Engineer: This site mixes greasy helix faces with charged side chains and loops full of backbone polar groups. How does a small protein cover the first without stranding the rest? The target is a predicted acetyltransferase from Lactobacillaceae, and the binder has 64 residues.

Target: MEIKKVNTTDQDFNRLVRMLDKTLANFNNDIQITEKNEYHVFNSVTDLSDAYVAYNVYQAIGCVATKHYCTGVLEIKRLFVNLTARGNGIATKLINKLESQAYSDGYTKLIVETGKNNTNAIRLYTKMNYQVVDNYSPYDGLSNSVCMSKKLL

Starting binder: DEILDVVSASGQRFRLTRSTFERMRDFFAEYAAADSAPVGDGQFRAIRAMFEEIRDGLERQANQ

Structure prediction before any mutation:
Amino acid sequence: MEIKKVNTTDQDFNRLVRMLDKTLANFNNDIQITEKNEYHVFNSVTDLSDAYVAYNVYQAIGCVATKHYCTGVLEIKRLFVNLTARGNGIATKLINKLESQAYSDGYTKLIVETGKNNTNAIRLYTKMNYQVVDNYSPYDGLSNSVCMSKKLL
Amino acid sequence: DEILDVVSASGQRFRLTRSTFERMRDFFAEYAAADSAPVGDGQFRAIRAMFEEIRDGLERQANQ
Repeated sequence: MEIKKVNTTDQDFNRLVRMLDKTLANFNNDIQITEKNEYHVFNSVTDLSDAYVAYNVYQAIGCVATKHYCTGVLEIKRLFVNLTARGNGIATKLINKLESQAYSDGYTKLIVETGKNNTNAIRLYTKMNYQVVDNYSPYDGLSNSVCMSKKLL
Repeated sequence: DEILDVVSASGQRFRLTRSTFERMRDFFAEYAAADSAPVGDGQFRAIRAMFEEIRDGLERQANQ
């Protein structure tokens, strides 16, 4: 198993991201909602700084990306591991790789947002020494979001 | 395929097939168990919130 840093235009990275996005869009399309409150949320890959793909031999099985947030601060985005690769510590390896790269690039802090009910993600980041922090923009004011941070030393 | 007609606690009405509901349930149960759940993406959060409203509404309707 190998982790590669890739361009954000990488075909394997974008295929993994599109698979997840398509599944979510299909759920939204398959449900009729009588009164419209917007369940539409837009994810953009155009603002991403770096991307990483995990490979089992030749098969792309997971990915993660980062987004420049502000000077010295990098946000983790788009963490995904394929179902068949679940339970092999792939997310930990992806995060370790991006942390090393961020440190080399001069970043001093990583930040991440997840849903407060995503206990597996929160547990993962806690085990990797991320700490819960006040929600950063644009998540400030969102009670169902948990933001976490890790200082890079 | 059964048509589910659901009213959430907020009064939002949803109409979907049982197979769609079951696919959503399985999808989100899978991400609850994985060390790799998607992070930071608003679409994931919005669809999960919709699923939770539908699930809670179905449960409420089954209990009267």

Analyst: The binder offers its second strand, two helices and the loop between those helices. All structures and binding effects here are computed, and none is measured. Each mutant is compared with the parent, the best design so far.

Engineer: What does R45N do, in the binder's second helix?

Analyst: Predicted affinity is higher, so this becomes the parent. Arg45 forms a salt bridge with target Glu113. Asn45 hydrogen-bonds to it instead and settles against target Thr114 and Gly115, while the binder's loop gains contacts. A compact polar group seems to fit better than a long charged one.

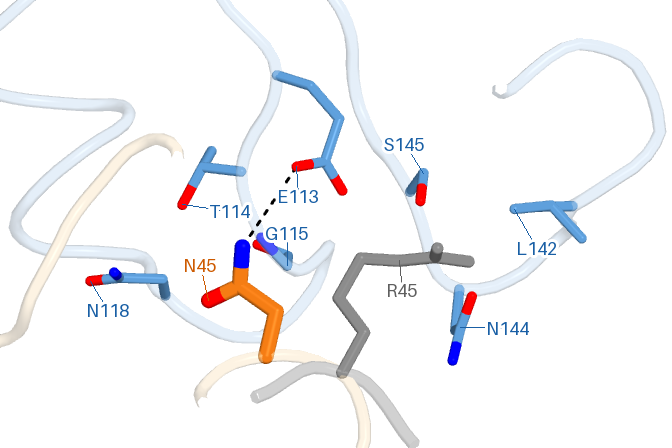
R45N near target Glu113, Thr114 and Gly115, with the old side chain gray, the new one orange and target residues blue. Throughout, dashed lines are the polar contacts of just the one model drawn; only those that persist from model to model count as bonds in the text.

Engineer: And Q12V, D35R and A46S together?

Analyst: The mutant underperforms badly in silico and is dropped. In the parent, Gln12 rests on target Ile33, Ala46 rests on target Tyr39, and Asp35 only grazes the target. The mutant has no reliable modelled placement, so its contacts cannot identify a culprit.

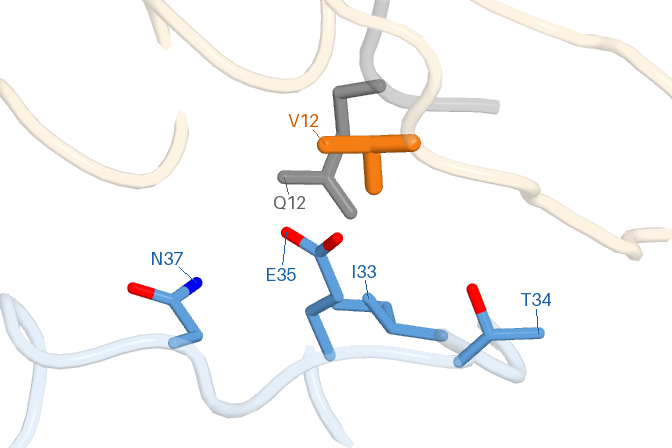
Q12V with target Ile33, Thr34, Glu35 and Asn37.

Engineer: What about A37P and V39S in the loop, with M50R in the second helix?

Analyst: The calculation favors them, and they carry forward. Pro37 reaches target Asn118, Asn120 and Ala121, which Ala37 hardly engages. Ser39 gives up some of valine's packing but keeps the backbone bonds and adds a hydrogen bond to target Tyr125. Arg50, like methionine, lies on target Ile31 and Ile33, and it also bonds to target Asn28. Loop stiffening and polar pairing may both help, but their shares are unknown.

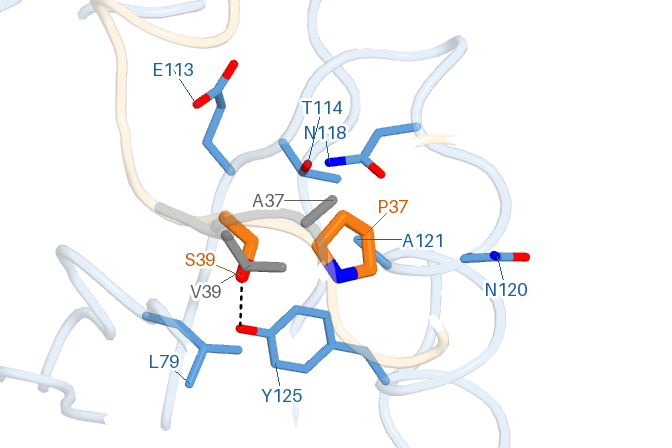
V39S and A37P with target Leu79, Asn118, Asn120, Ala121 and Tyr125.

Engineer: How do R13F, E30N and F44L fare?

Analyst: They are strongly disfavored, and the parent stays. Its Arg13 pairs backbones with target Thr34, Glu30 leans on target Leu83, and Phe44 on target Leu24. The calculation cannot place the mutant with confidence, leaving the cause open.

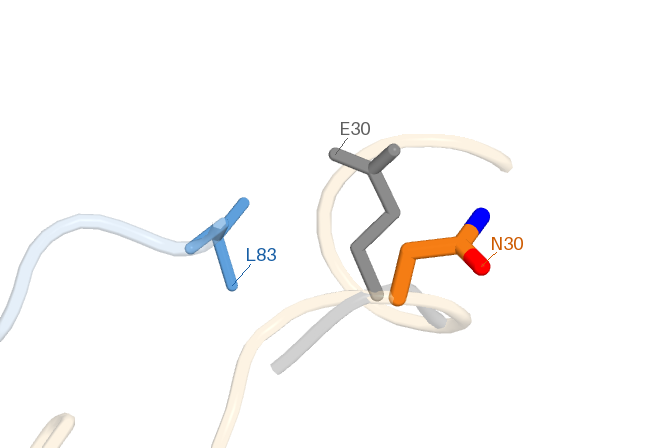
E30N beside target Leu83, with the mutant laid onto the parent's pose.

Engineer: Take D41N, Q43I and A46Q, where the loop enters the second helix.

Analyst: This mutant outperforms in silico and takes over as parent. Asp41 bridges to target Arg78 but also sits near the like-charged target Asp21; neutral Asn41 sheds both interactions. Ile43 keeps the contact with target Leu24 and adds target Asn43, while Gln46 reaches target Phe42. Less repulsion and a greasier neighbour for that leucine are plausible reasons, though neither is isolated.

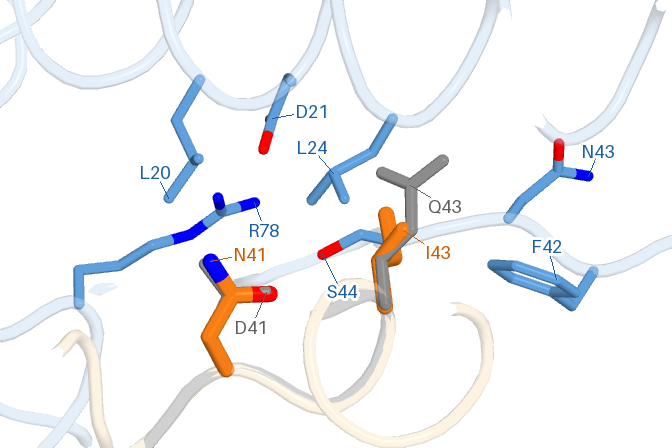
Q43I and D41N with target Asp21, Leu24, Asn43 and Arg78.

Engineer: What comes of A34S in the loop, plus F44Y and A49F in the second helix?

Analyst: Predicted affinity rises, and all three are kept. Ser34 retains the backbone bond to target Asn120, and Tyr44 stays on target Leu24. The clearest change is at 49: alanine barely reaches the target, whereas phenylalanine spreads over its Gly115, Lys116, Asn117 and Asn144. Filling that space may help, although binder Glu30 also gains a salt bridge to target Arg86, and binder Asp35 engages target Gly87 and Asn88.

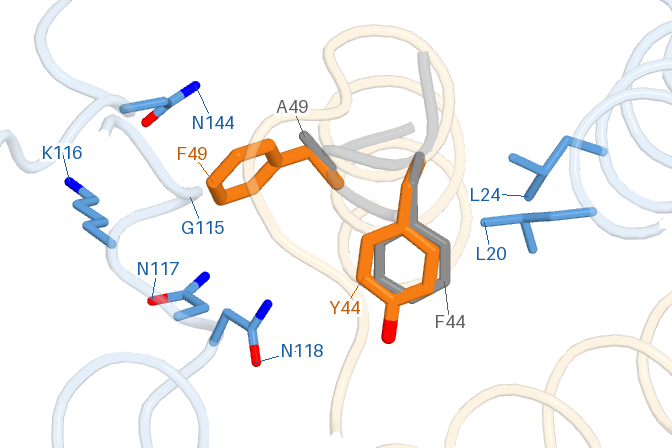
A49F and F44Y with target Leu24, Gly115, Lys116, Asn117 and Asn144.

Engineer: And E30Q, S34K and I43L?

Analyst: Predicted affinity is about the same, so the parent stands. Gln30 keeps target Leu83 but loses the Arg86 salt bridge, and Lys34 loses the bond to target Asn120. Leu43 still covers target Leu24, and binder Asn41 gains a bond to target Asp21. The changes may offset one another, or each may matter little.

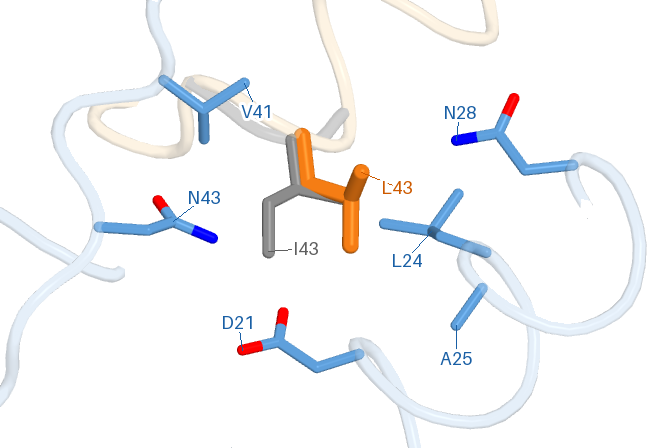
I43L with target Asp21, Leu24, Val41 and Asn43.

Engineer: What of A32D in the first helix and I47L in the second?

Analyst: The pair is favored by the calculation and makes the new parent. Asp32 keeps alanine's backbone bond to target Asn120. Leu47 holds target Leu24 and Phe27 but lets go of Asn28. Nearby, the binder's own Phe27 regains target Leu24, and its Asn41 bonds to target Asp21. Leucine generally suits helices and may let its neighbours settle, but the contacts give no clear explanation.

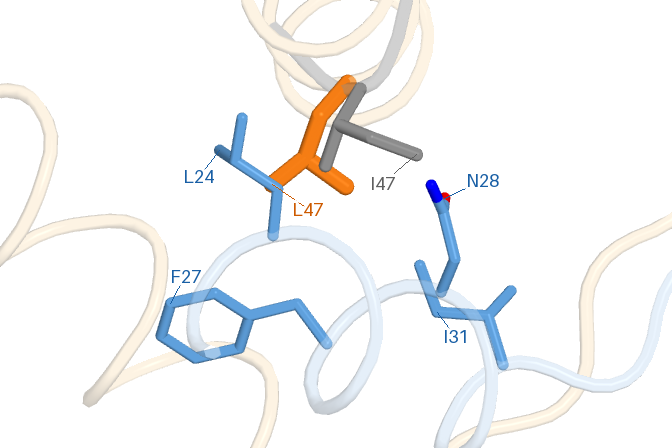
I47L with target Leu24, Phe27, Asn28 and Ile31.

Engineer: How does E30Q do alongside P37R and N41Q?

Analyst: Predicted affinity is much lower, and the mutant is set aside. Gln30 again loses target Arg86. Arg37 leaves target Asn120 and Ala121 for Asn117 and Asn118, and Gln41 trades bonds to target Asp21 and Asn43 for contact with Arg78. Since E30Q also appears in a neutral mutant, the two loop mutations are likelier causes.

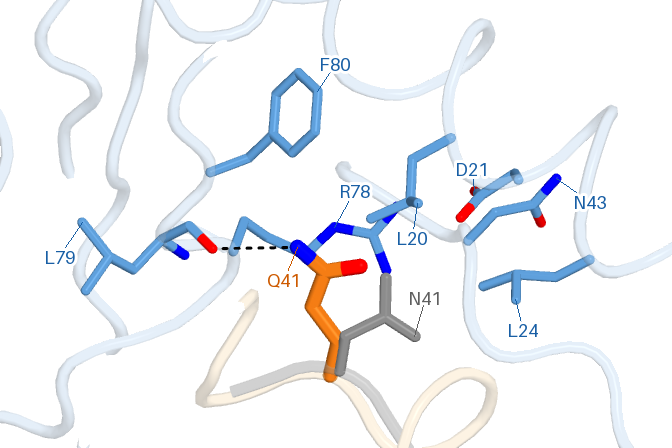
N41Q with target Asp21, Asn43 and Arg78.

Engineer: What about R15Y alone, on the strand?

Analyst: The calculation sees little difference, and it is not adopted. Both residues pair backbones with target Gln32, and tyrosine adds contact with target Thr34. The main chain probably does the work here.

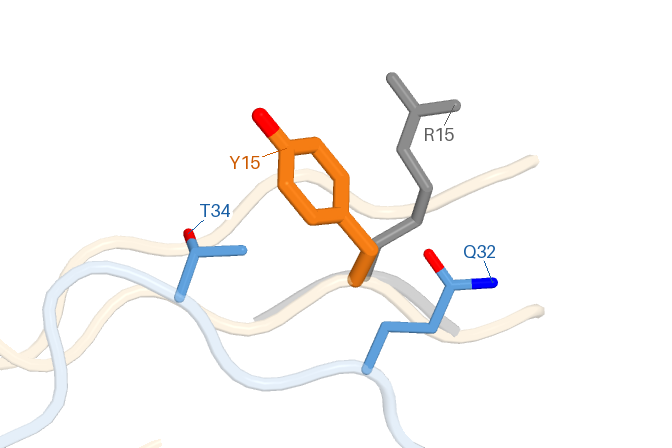
R15Y with target Gln32 and Thr34.

Engineer: And S36F, in the loop?

Analyst: It underperforms in silico, so serine stays. Ser36 sits against target Val81 and Ala91, hydrogen-bonding to the latter's backbone. Phenylalanine touches more surface, including target Arg86 and Gly89, but cannot make that bond, and binder Asp35 loses hold of target Gly87. The extra packing apparently fails to repay the lost polar contacts.

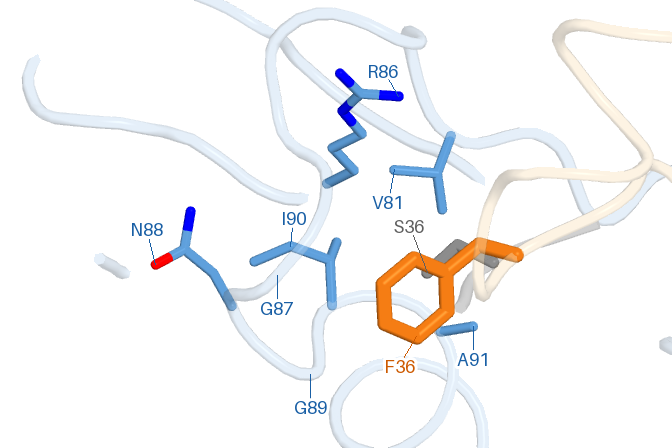
S36F with target Val81, Arg86, Gly89 and Ala91.

Engineer: What does R13F do by itself?

Analyst: Predicted affinity hardly moves, and the parent is retained. Phe13 loses contact with target Glu35 but preserves the backbone pairing with target Thr34. This suggests that the earlier collapse involves E30N or F44L, although the parent differs there.

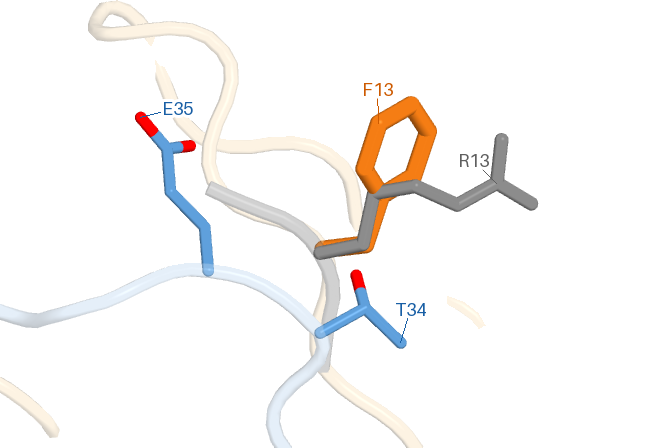
R13F with target Thr34 and Glu35.

Engineer: How about P38G, in the loop?

Analyst: The calculation disfavors it heavily, so proline remains. Pro38 lies against target Leu20 and makes a backbone bond to target Asn118. Glycine loses both, and binder Glu30 and Asp35 lose their links to target Arg86 and Gly87. Removing the ring probably costs loop rigidity as well as packing.

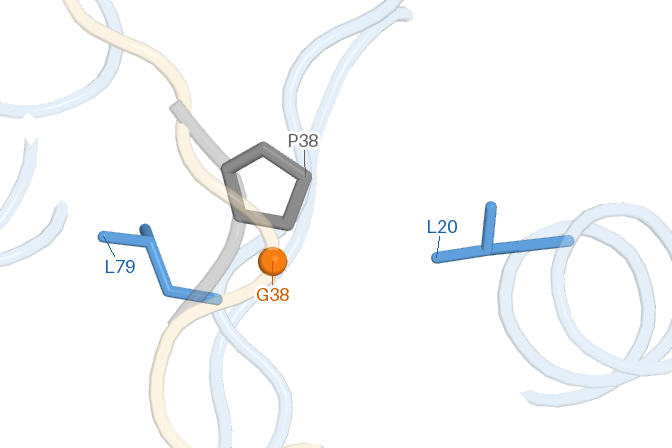
P38G with target Leu20 and Leu79.

Engineer: And N45D, F49W and R50K, along the second helix?

Analyst: The mutant is level with the parent in silico and is not kept. Asp45 preserves the bond to target Gly115's backbone, though its charge sits near target Glu113. Trp49 keeps target Tyr39 and Asn144 but loses Lys116 and Asn117. Lys50 still bonds to target Asn28. These similar side chains seem to preserve enough of each role.

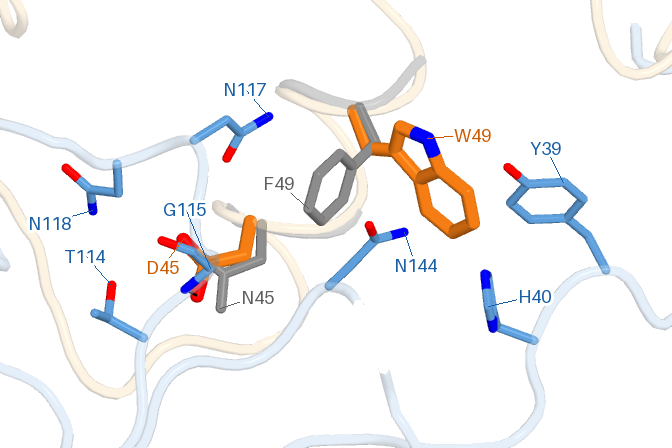
F49W and N45D with target Tyr39, Gly115, Asn117 and Asn144.

Engineer: What happens with S36G and L47F?

Analyst: Predicted affinity falls sharply, and both are discarded. Gly36 loses the bond to target Ala91 and most of its packing. Phe47 keeps target Leu24 but swaps target Phe27 for Asn28. Either could be responsible, though both replacements of Ser36 remove the same hydrogen bond and both mutants rank lower.

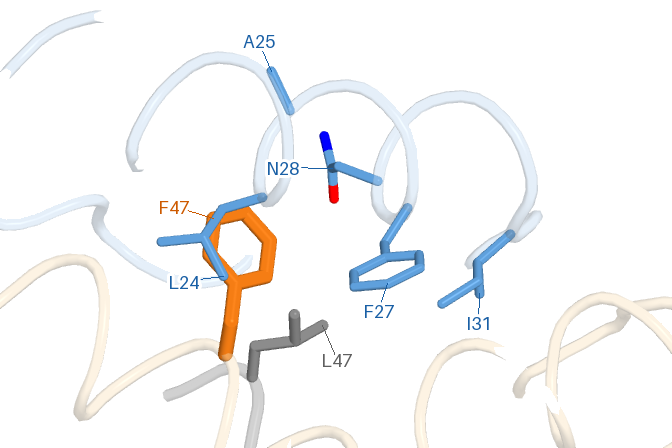
L47F with target Leu24, Phe27, Asn28 and Ile31.

Engineer: What about R23P in the first helix, with I43M?

Analyst: They are neither favored nor disfavored, so the parent holds. Pro23 loses the salt bridge to target Asp30 but still touches target Phe27. Met43 keeps target Leu24 and trades Asn43 for Asp21 and Ala25. The bridge may be dispensable, though proline normally strains a helix and I43M could mask a cost.

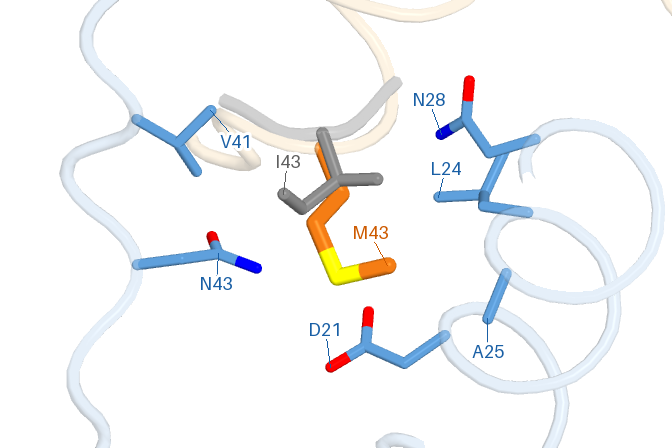
I43M with target Asp21, Leu24, Ala25 and Asn43.

Engineer: And F27S, in the first helix?

Analyst: It underperforms by a wide margin in silico and is rejected. The binder's Phe27 covers target Thr23, Leu24 and Phe27, while serine touches only the last. A small hydroxyl side chain presumably leaves this largely hydrophobic patch poorly filled.

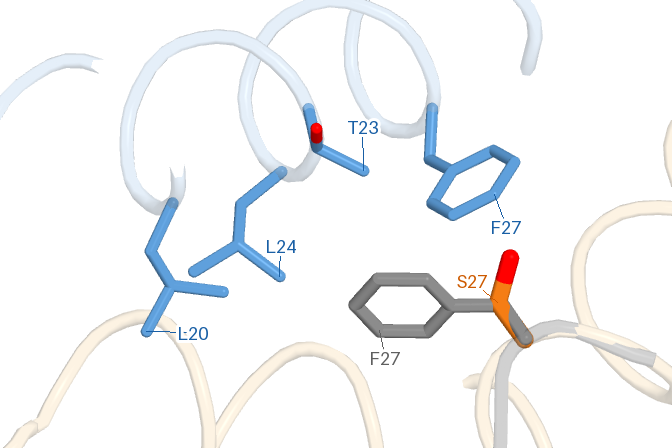
F27S with target Leu20, Thr23, Leu24 and Phe27.

Engineer: Which design comes out best overall?

Analyst: The parent formed by A32D and I47L, which also carries R45N, A37P, V39S, M50R, D41N, Q43I, A46Q, A34S, F44Y and A49F. Its predicted affinity is far higher than the starting binder's, and its interface is modelled with confidence.

Final binder: DEILDVVSASGQRFRLTRSTFERMRDFFAEYDASDSPPSGNGIYNQLRFRFEEIRDGLERQANQ

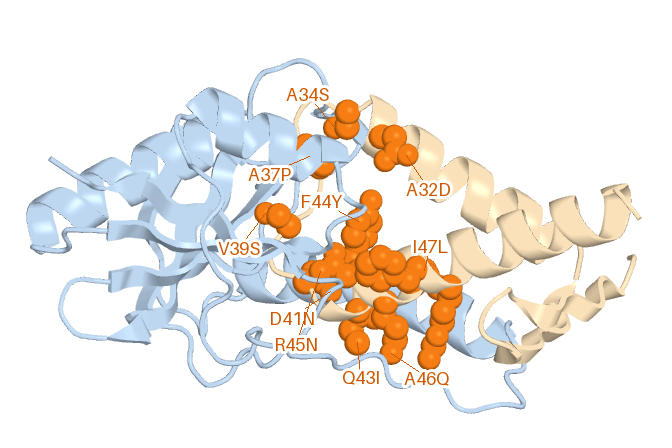
The whole final complex, with the target pale blue, the binder pale orange and side chains that differ from the start as orange spheres.

Engineer: So what does this target want from a binder?

Analyst: The predictions favor hydrophobic cover for the target's Leu24 and Phe27, supplied by binder Phe27, an aliphatic residue at 43, an aromatic at 44 and Leu47. In the loop they favor Pro38 against target Leu20 and a small hydrogen-bonding Ser36 beside target Ala91. Near target Glu113 and Gly115, they prefer a short polar residue at 45 to arginine.

Other favored choices come only from combined mutations: Pro37, Ser39 for target Tyr125, neutral Asn41 near target Asp21, an aromatic at 49 toward target Asn144, and a long hydrogen-bond donor at 50 for target Asn28. The strand pairs through its backbone and accepts aromatics at 13 or 15 with little predicted change.

The calculations argue against serine at 27, glycine at 38 and phenylalanine at 36, and cast doubt on glycine at 36. Overall, they favor keeping the hydrophobic patch filled and the loop firm, with short polar side chains that reach their partners.